The starting design was a 66-residue helical minibinder that laid its third helix along a largely hydrophobic, helical surface of prophage pi2 protein 40 from Bacillales. All structures and outcomes here came from computational predictions of the interface, with nothing measured in a lab.

The target read: MIKTITIDGKDVVFKSTAATPIRYKMQFGSEFFTDVLKLNKVITTISSVEDKNNLDLDVLTQIDFDMFYNIIWVFAKNADKSISDPITWLDSFDEFPIFDILNELMDLLLHTLGNSKKK

The starting binder read: MTMEEIREFFREGERAAERAGSMRDLKRSAARIARRIRGTRDPHAEFVIVLLILNMLILYLQKISQ

The predicted pose of the binder on its target:
């Protein structure tokens, strides 16, 4: 499954393949599906805020954004093997709206699960 | 669950996020859908629930920011 998203005025291609969990583990040292499940803590933290205006520094410091960046990068690397390591690649963007990008990648996340459900 | 059943849960979640009048309303809708997903006893149910709730939360936050 392949998808193109415009980020910071650039068209970035993302791909889900059978290699997704392995590439993630080789790059980040942790298991892909286990890390996605840890997003439940982020969900709990954000959903505990009654008013969007009460998202303060204390709440934001509880969120581990690294997993979001790592998930996004692995799909970009699947599509374009020439992109650099995660930090260098992220440096190429002036604006990187993490939640909007992750929302657009939901189908790729589900496709990755579908690959793991084979027989 | 088949992938089509999972996509249908996601469409249901998206409609619920669009209609939600508050965070409490959103959480209630998410819990209802999550219970149905758990009821399938699929070994990947928790993975699907995490993604569903995250998707609903992002859509709701985008809506109220307009």
């Amino acid at each position: 499954m392949i998808k193109t998203i415009t980020i910071d005025g650039k068209d970035v291609v993302f791909k889900s393949t059978a290699a997704t969990p392995i590439r993630y583990k080789m790059q980040f040292g942790s298991e892909f599906f286990t890390d996605v499940l840890k997003l439940n803590k982020v969900i709990t933290t954000i959903s505990s805020v009654e008013d969007k205006n009460n998202l303060d520094l204390d709440v934001l410091t509880q969120i581990d954004f690294d997993m979001f960046y790592n998930i996004i990068w692995v799909f970009a690397k699947n599509a374009d093997k020439s992109i650099s390591d995660p930090i260098t690649w992220l440096d190429s963007f002036d604006e990187f709206p993490i939640f909007d990008i992750l929302n657009e990648l939901m189908d790729l996340l589900l496709h990755t699960l579908g690959n793991s459900k084979k027989k | 669950m088949t992938m089509e059943e999972i996509r249908e849960f996601f469409r249901e979640g998206e409609r619920a996020a669009e209609r939600a009048g508050s965070m409490r309303d959103l959480k209630r809708s998410a819990a209802r859908i999550a219970r149905r997903i758990r009821g399938t006893r699929d070994p990947h149910a928790e993975f699907v629930i995490v993604l569903l709730i995250l998707n609903m939360l992002i859509l709701y936050l985008q809506k109220i920011s307009q």

Along that helix, the binder's Phe47, Val50 and Leu51 covered target Phe33, Val36, Leu37, Leu109 and Leu113. Further on, binder Ile53, Leu54, Leu57 and Ile58 met target Ile43, Ile46, Phe99, Asn103 and Met106. The binder's first helix leaned on target Leu110, and its second on target Ser47. Each variant was made from the best design so far, which I'll call the parent.

Predicted binding after changing binder phenylalanine 47 to aspartate deteriorated. The ring had rested against target Phe33, Val36 and Leu113, whereas the variant could not be placed reliably. A short, charged side chain probably paid heavily for leaving water to sit among hydrophobic neighbours.

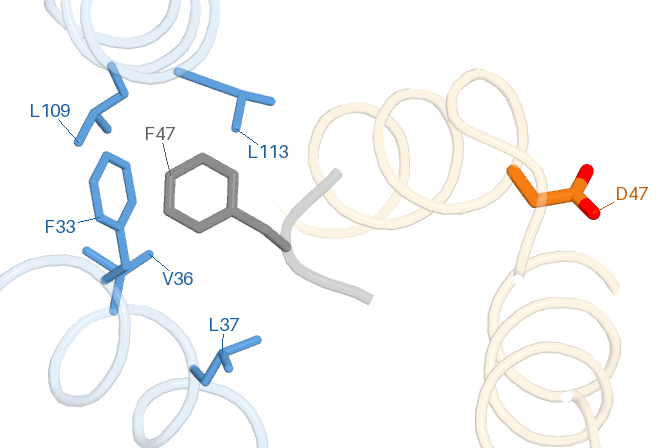
Phenylalanine 47 to aspartate is overlaid on the parent's pose, with the old side chain gray, the new one orange, and target residues including Phe33, Val36 and Leu113 blue. In every panel, a dashed line is a polar contact in that particular model; the text follows the consensus of the predictions, so the two can differ.

With binder arginine 24 changed to isoleucine, modelled binding was unaffected. This second-helix arginine had only grazed target Glu50, and isoleucine found no lasting partner, so the opposite charges had apparently contributed little.

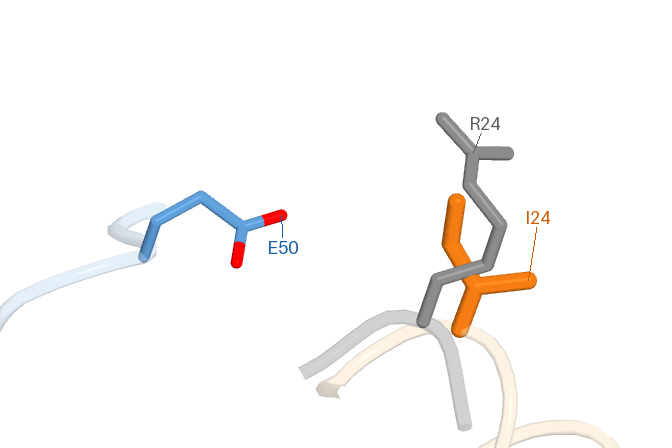
Arginine 24 to isoleucine is shown beside target Glu50.

If binder glutamine 62 went to tyrosine, the parent was expected to remain the better binder. Glutamine, late in the third helix, had hydrogen-bonded to target Asp100, and the variant's placement was uncertain. Perhaps the bulky ring could not present its polar group as a flexible side chain could.

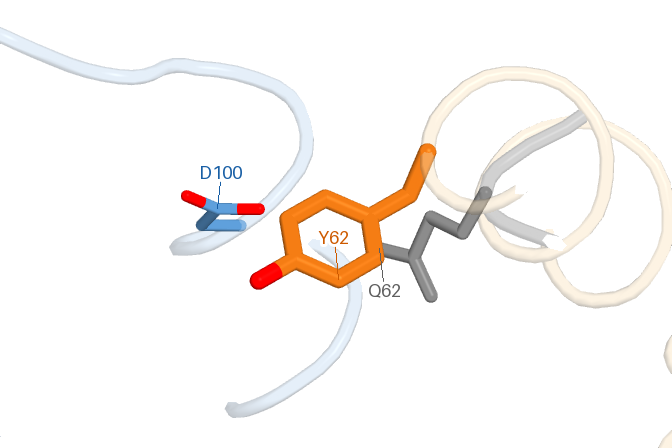
Glutamine 62 to tyrosine is shown beside target Asp100.

Computed binding after changing binder phenylalanine 47 to tyrosine improved. The ring kept its contacts with target Phe33, Val36 and Leu113, while the new residue also touched target Leu109 and hydrogen-bonded to its backbone. The hydroxyl seemed to add an anchor without sacrificing hydrophobic packing. This variant became the parent.

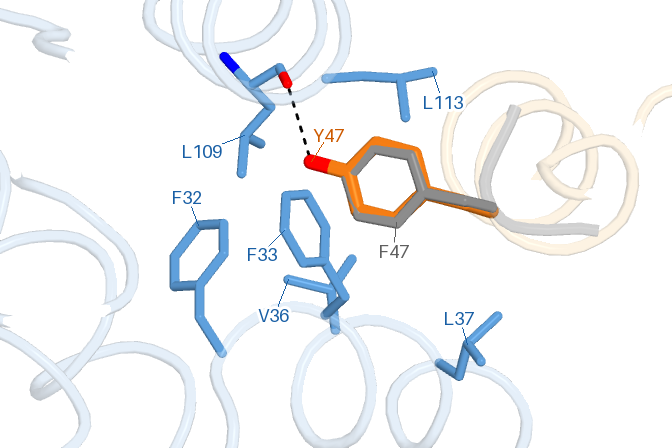
Phenylalanine 47 to tyrosine appears among target Phe33, Val36, Leu109 and Leu113.

Under the substitution of binder asparagine 55 to arginine, predicted binding was better. Both residues lay against target Met106, but arginine also hydrogen-bonded to the side chain and backbone of target Asn103. Its reach and several donor groups probably made that possible. Arg55 was carried forward with Tyr47.

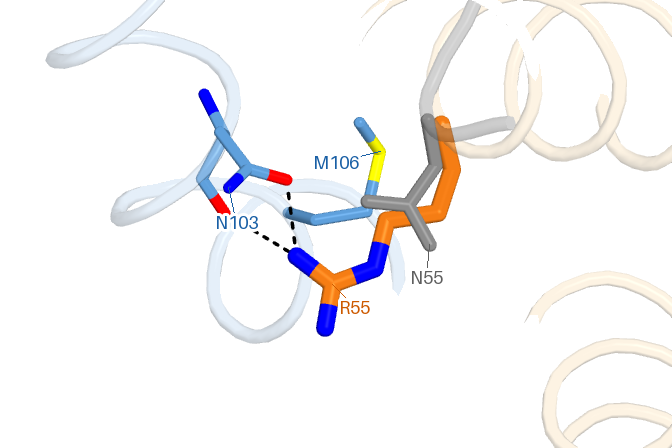
Asparagine 55 to arginine appears with target Asn103 and Met106.

If binder tyrosine 47 went back to phenylalanine, the parent was predicted to bind better. Contacts with target Phe33, Val36 and Leu113 survived, but the hydrogen bond to the target's Leu109 backbone vanished. That suggested the hydroxyl still mattered alongside Arg55, and tyrosine stayed.

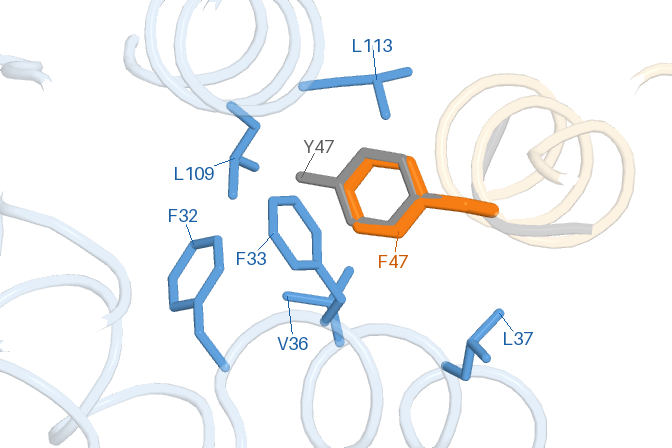
Tyrosine 47 to phenylalanine appears among target Phe33, Val36, Leu109 and Leu113.

Modelled binding after changing binder histidine 44 to tyrosine remained comparable. From the loop before the third helix, either ring leaned on target Leu113 and Lys117. Tyrosine found no additional partner, and the parent kept histidine.

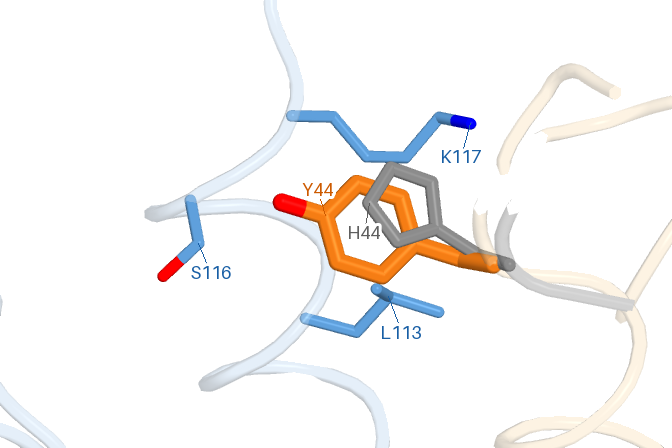
Histidine 44 to tyrosine is drawn with target Leu113, Ser116 and Lys117.

With binder methionine 23 changed to alanine, computed binding was worse. Methionine had reached from the second helix to target Ser47, while alanine made no consistent contact. Binder Leu51 also lost touch with target Val36. The long side chain may have helped brace this flank of the interface.

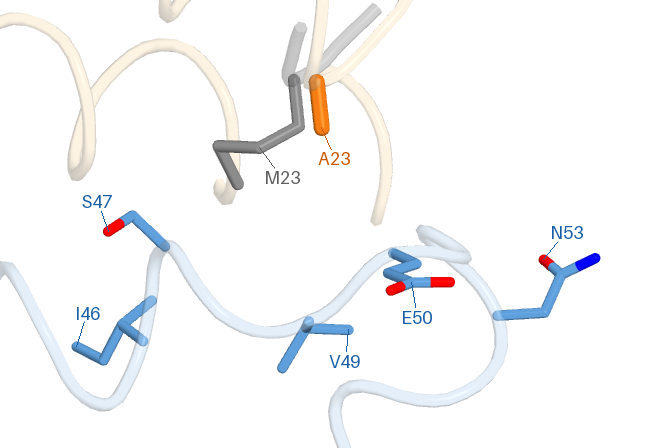
Methionine 23 to alanine is drawn near target Ile46, Ser47 and Glu50.

If binder leucine 54 went to valine, the parent was expected to be the better binder by far. Leucine had sat against target Ile43 at the centre of the interface. Valine touched that residue plus target Leu39 and Met106, but binder Ile58 lost target Phe99. A longer list of neighbours need not mean a better fit: valine is shorter, branches close to the backbone and suits helices less well, so it may have shifted the packing.

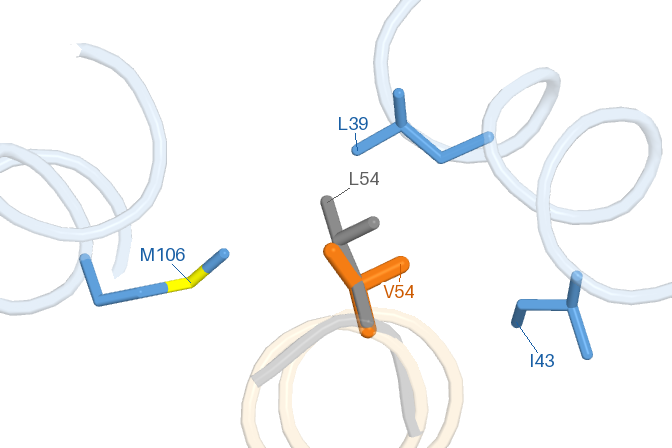
Leucine 54 to valine is shown among target Leu39, Ile43 and Met106.

Predicted binding after changing binder leucine 57 to isoleucine stayed about level. The side chain traded target Ile46 for Ile43, while binder Val50 gained target Asn40 and binder Met3 lost target Gly114. One hydrophobic arrangement seemed as serviceable as the other, and leucine remained.

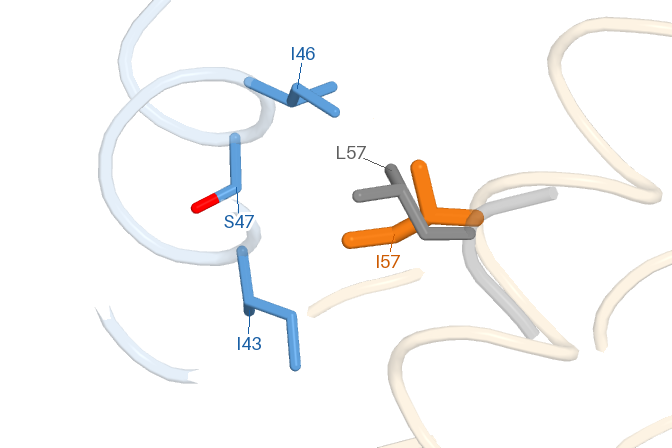
Leucine 57 to isoleucine is shown with target Ile43, Ile46 and Ser47.

Under the substitution of binder leucine 51 to histidine, modelled binding was far worse. Leucine had nestled among target Val36, Met106, Leu109 and Leu110, and the variant found no dependable position on the target. A polar ring was probably a poor match for such greasy surroundings.

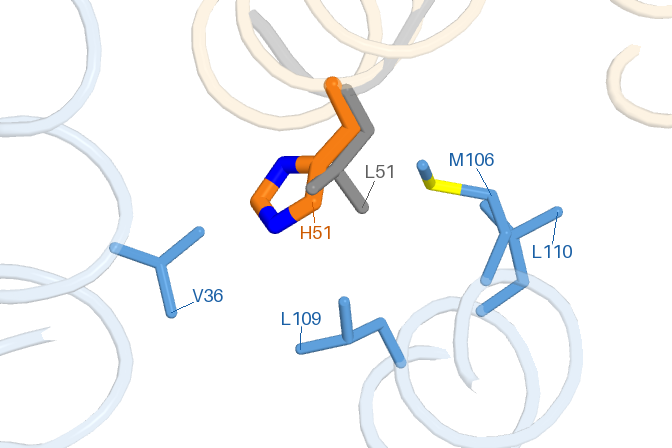
Leucine 51 to histidine is overlaid on the parent's pose among target Val36, Met106, Leu109 and Leu110.

If binder valine 50 went to alanine, the parent was predicted to keep the advantage. Valine had pressed against target Leu37 and Leu39, whereas alanine only brushed target Val36, Leu37, Asn40 and Ile43. A lone methyl group was likely too small to fill the space.

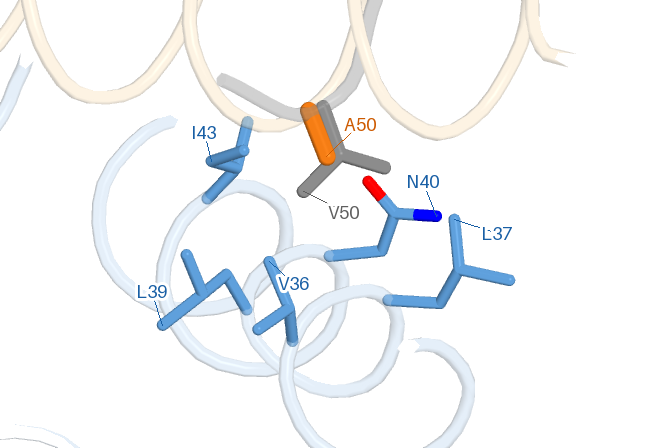
Valine 50 to alanine appears with target Val36, Leu37, Leu39, Asn40 and Ile43.

Computed binding after changing binder glutamine 62 to arginine remained similar. A salt bridge replaced the hydrogen bond to target Asp100, while binder Leu57 gained target Ile43 and binder Met3 lost target Gly114. Either flexible polar residue apparently suited this spot, where tyrosine had fared less well. Glutamine stayed.

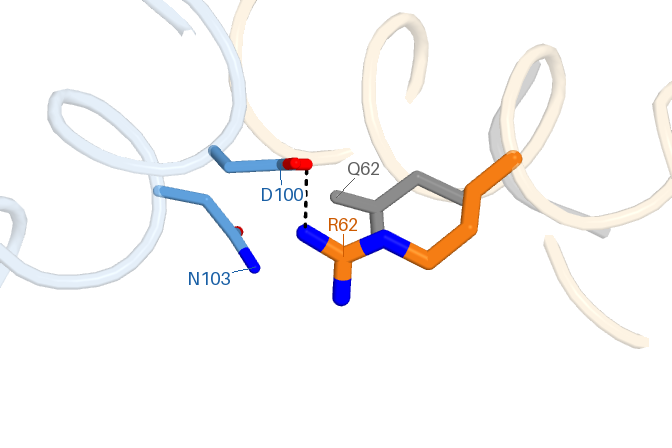
Glutamine 62 to arginine appears beside target Asp100 and Asn103.

With binder valine 48 changed to leucine, predicted binding was weaker. Valine had scarcely reached target Leu113, and leucine settled against it, while binder Met3 lost target Gly114. The extra bulk may have disturbed how the helices sat, though the contacts alone did not explain the decline.

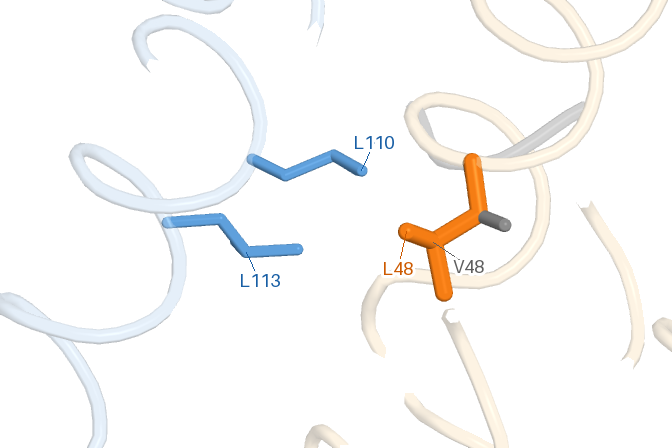
Valine 48 to leucine is drawn with target Leu110 and Leu113.

If binder methionine 3 went to arginine, the variant was expected to match the parent. Methionine had touched target Leu110 and Gly114 from the first helix, and arginine held no stable contact. Binder Leu57 gained target Ile43 as binder Leu51 lost target Val36. Methionine was retained, although its contacts looked dispensable.

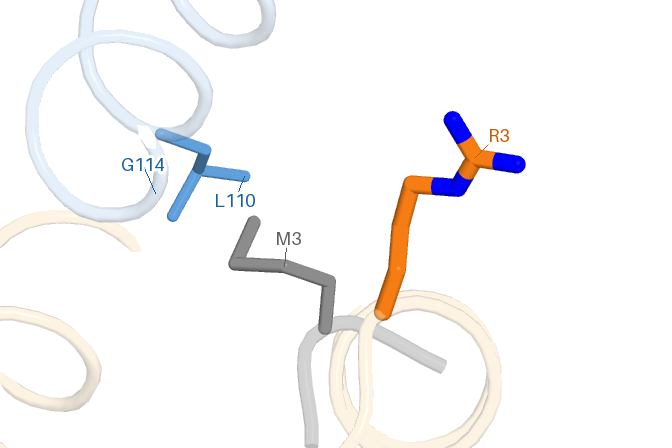
Methionine 3 to arginine is drawn near target Leu110 and Gly114.

Modelled binding after changing binder valine 48 to tyrosine deteriorated sharply. Where valine had skimmed target Leu113, tyrosine lay against target Leu110, Leu113 and Lys117. However, binder His44 lost target Leu113, binder Tyr47 exchanged target Val36 for Leu37, and binder Met3 lost target Gly114. Together with the leucine variant, this suggested that added bulk here crowded well-placed neighbours.

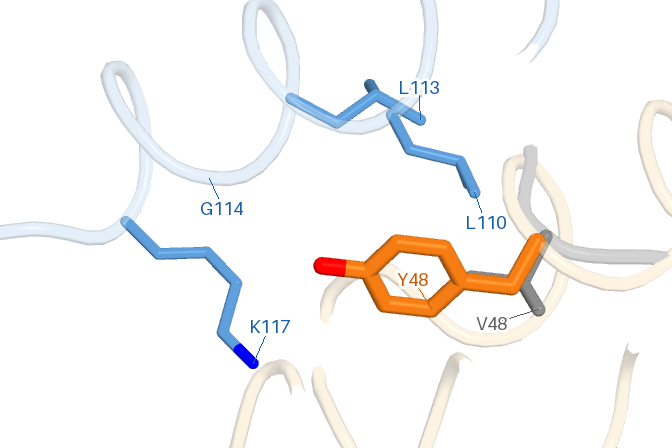
Valine 48 to tyrosine is shown among target Leu110, Leu113, Gly114 and Lys117.

Under the substitution of binder arginine 24 to histidine, computed binding was essentially unchanged, and arginine stayed. Neither residue engaged the target consistently. Binder Leu57 gained target Ile43 and binder Met3 lost target Gly114, shifts that had also followed unrelated substitutions and probably meant little.

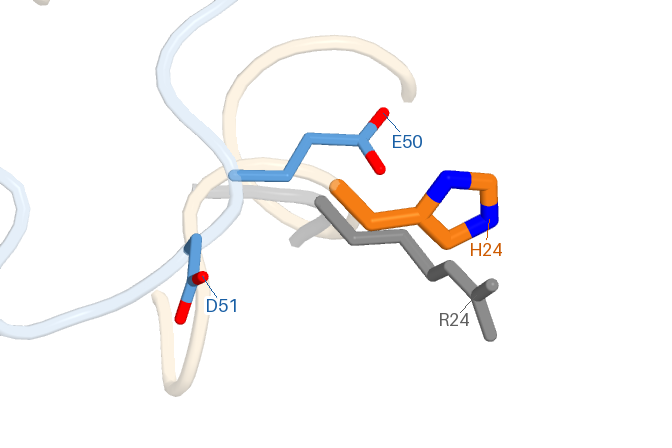
Arginine 24 to histidine is shown near target Glu50 and Asp51.

If binder isoleucine 53 went to lysine, the parent was predicted to be outperformed by a wide margin. Both residues rested on target Ile43, and no salt bridge appeared. Binder Val50 gained target Val36 and Asn40, and binder Leu57 gained target Ile43, while binder Met3 and Leu51 lost target Gly114 and Val36, respectively. Lysine can pack with its carbon chain while leaving its charge in water, which may have suited this position, but the contacts did not account for so large a gain. This variant became the parent.

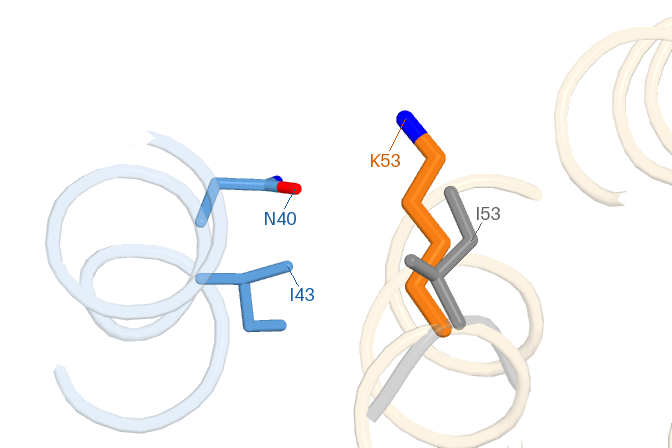
Isoleucine 53 to lysine appears beside target Asn40 and Ile43.

Predicted binding after changing binder leucine 57 to phenylalanine declined. Leucine had spanned target Ile43 and Ile46, whereas the ring touched target Ile43 and Ser47. Since isoleucine had earlier given up the same contact with target Ile46 without penalty, the ring's size or shape was the likelier problem.

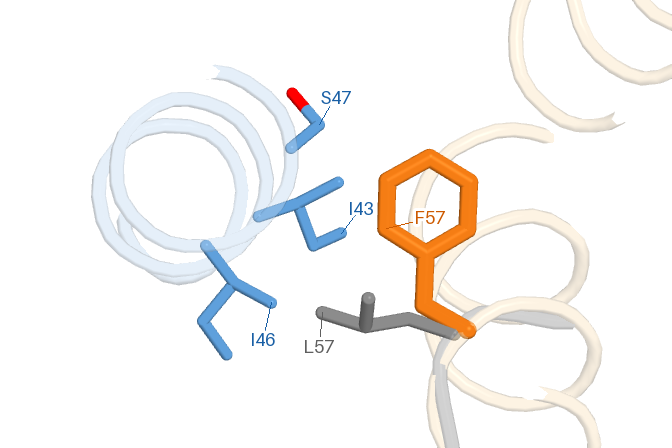
Leucine 57 to phenylalanine appears with target Ile43, Ile46 and Ser47.

The best design overall therefore carried three substitutions: phenylalanine 47 to tyrosine, asparagine 55 to arginine and isoleucine 53 to lysine. It was predicted to bind far better than the starting design, and its interface was modelled with confidence.

Its sequence read: MTMEEIREFFREGERAAERAGSMRDLKRSAARIARRIRGTRDPHAEYVIVLLKLRMLILYLQKISQ

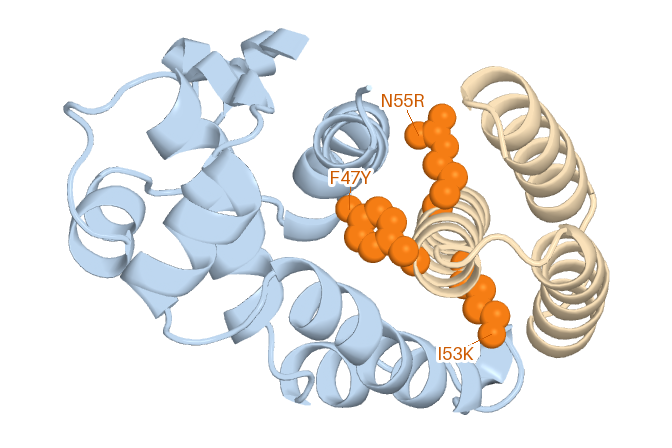
The final complex is shown with the target pale blue, the binder pale orange, and the binder's substituted Tyr47, Lys53 and Arg55 as orange spheres.

So what did this target want from a binder? The predictions favored a third helix with a closely fitted aliphatic centre: Val50 against target Leu37 and Leu39, Leu51 against target Met106, Leu109 and Leu110, Leu54 against target Ile43, and leucine or isoleucine at 57. Around that centre, they favored side chains combining packing with a polar tip. Binder Tyr47 bonded to the backbone of target Leu109, binder Arg55 bonded to target Asn103, and binder Lys53 lay across target Ile43. On the flanks, they preferred methionine over alanine at binder position 23 and glutamine or arginine at 62, facing target Asp100, while binder positions 3, 24 and 44 tolerated what was tried.

The predictions argued against giving the binder aspartate at 47 or histidine at 51, shortening its side chains at 50 or 54, enlarging its Val48, or placing aromatic rings at 57 or 62. They favored keeping the hydrophobic fit intact and adding polar groups where these could reach a partner or, plausibly, water.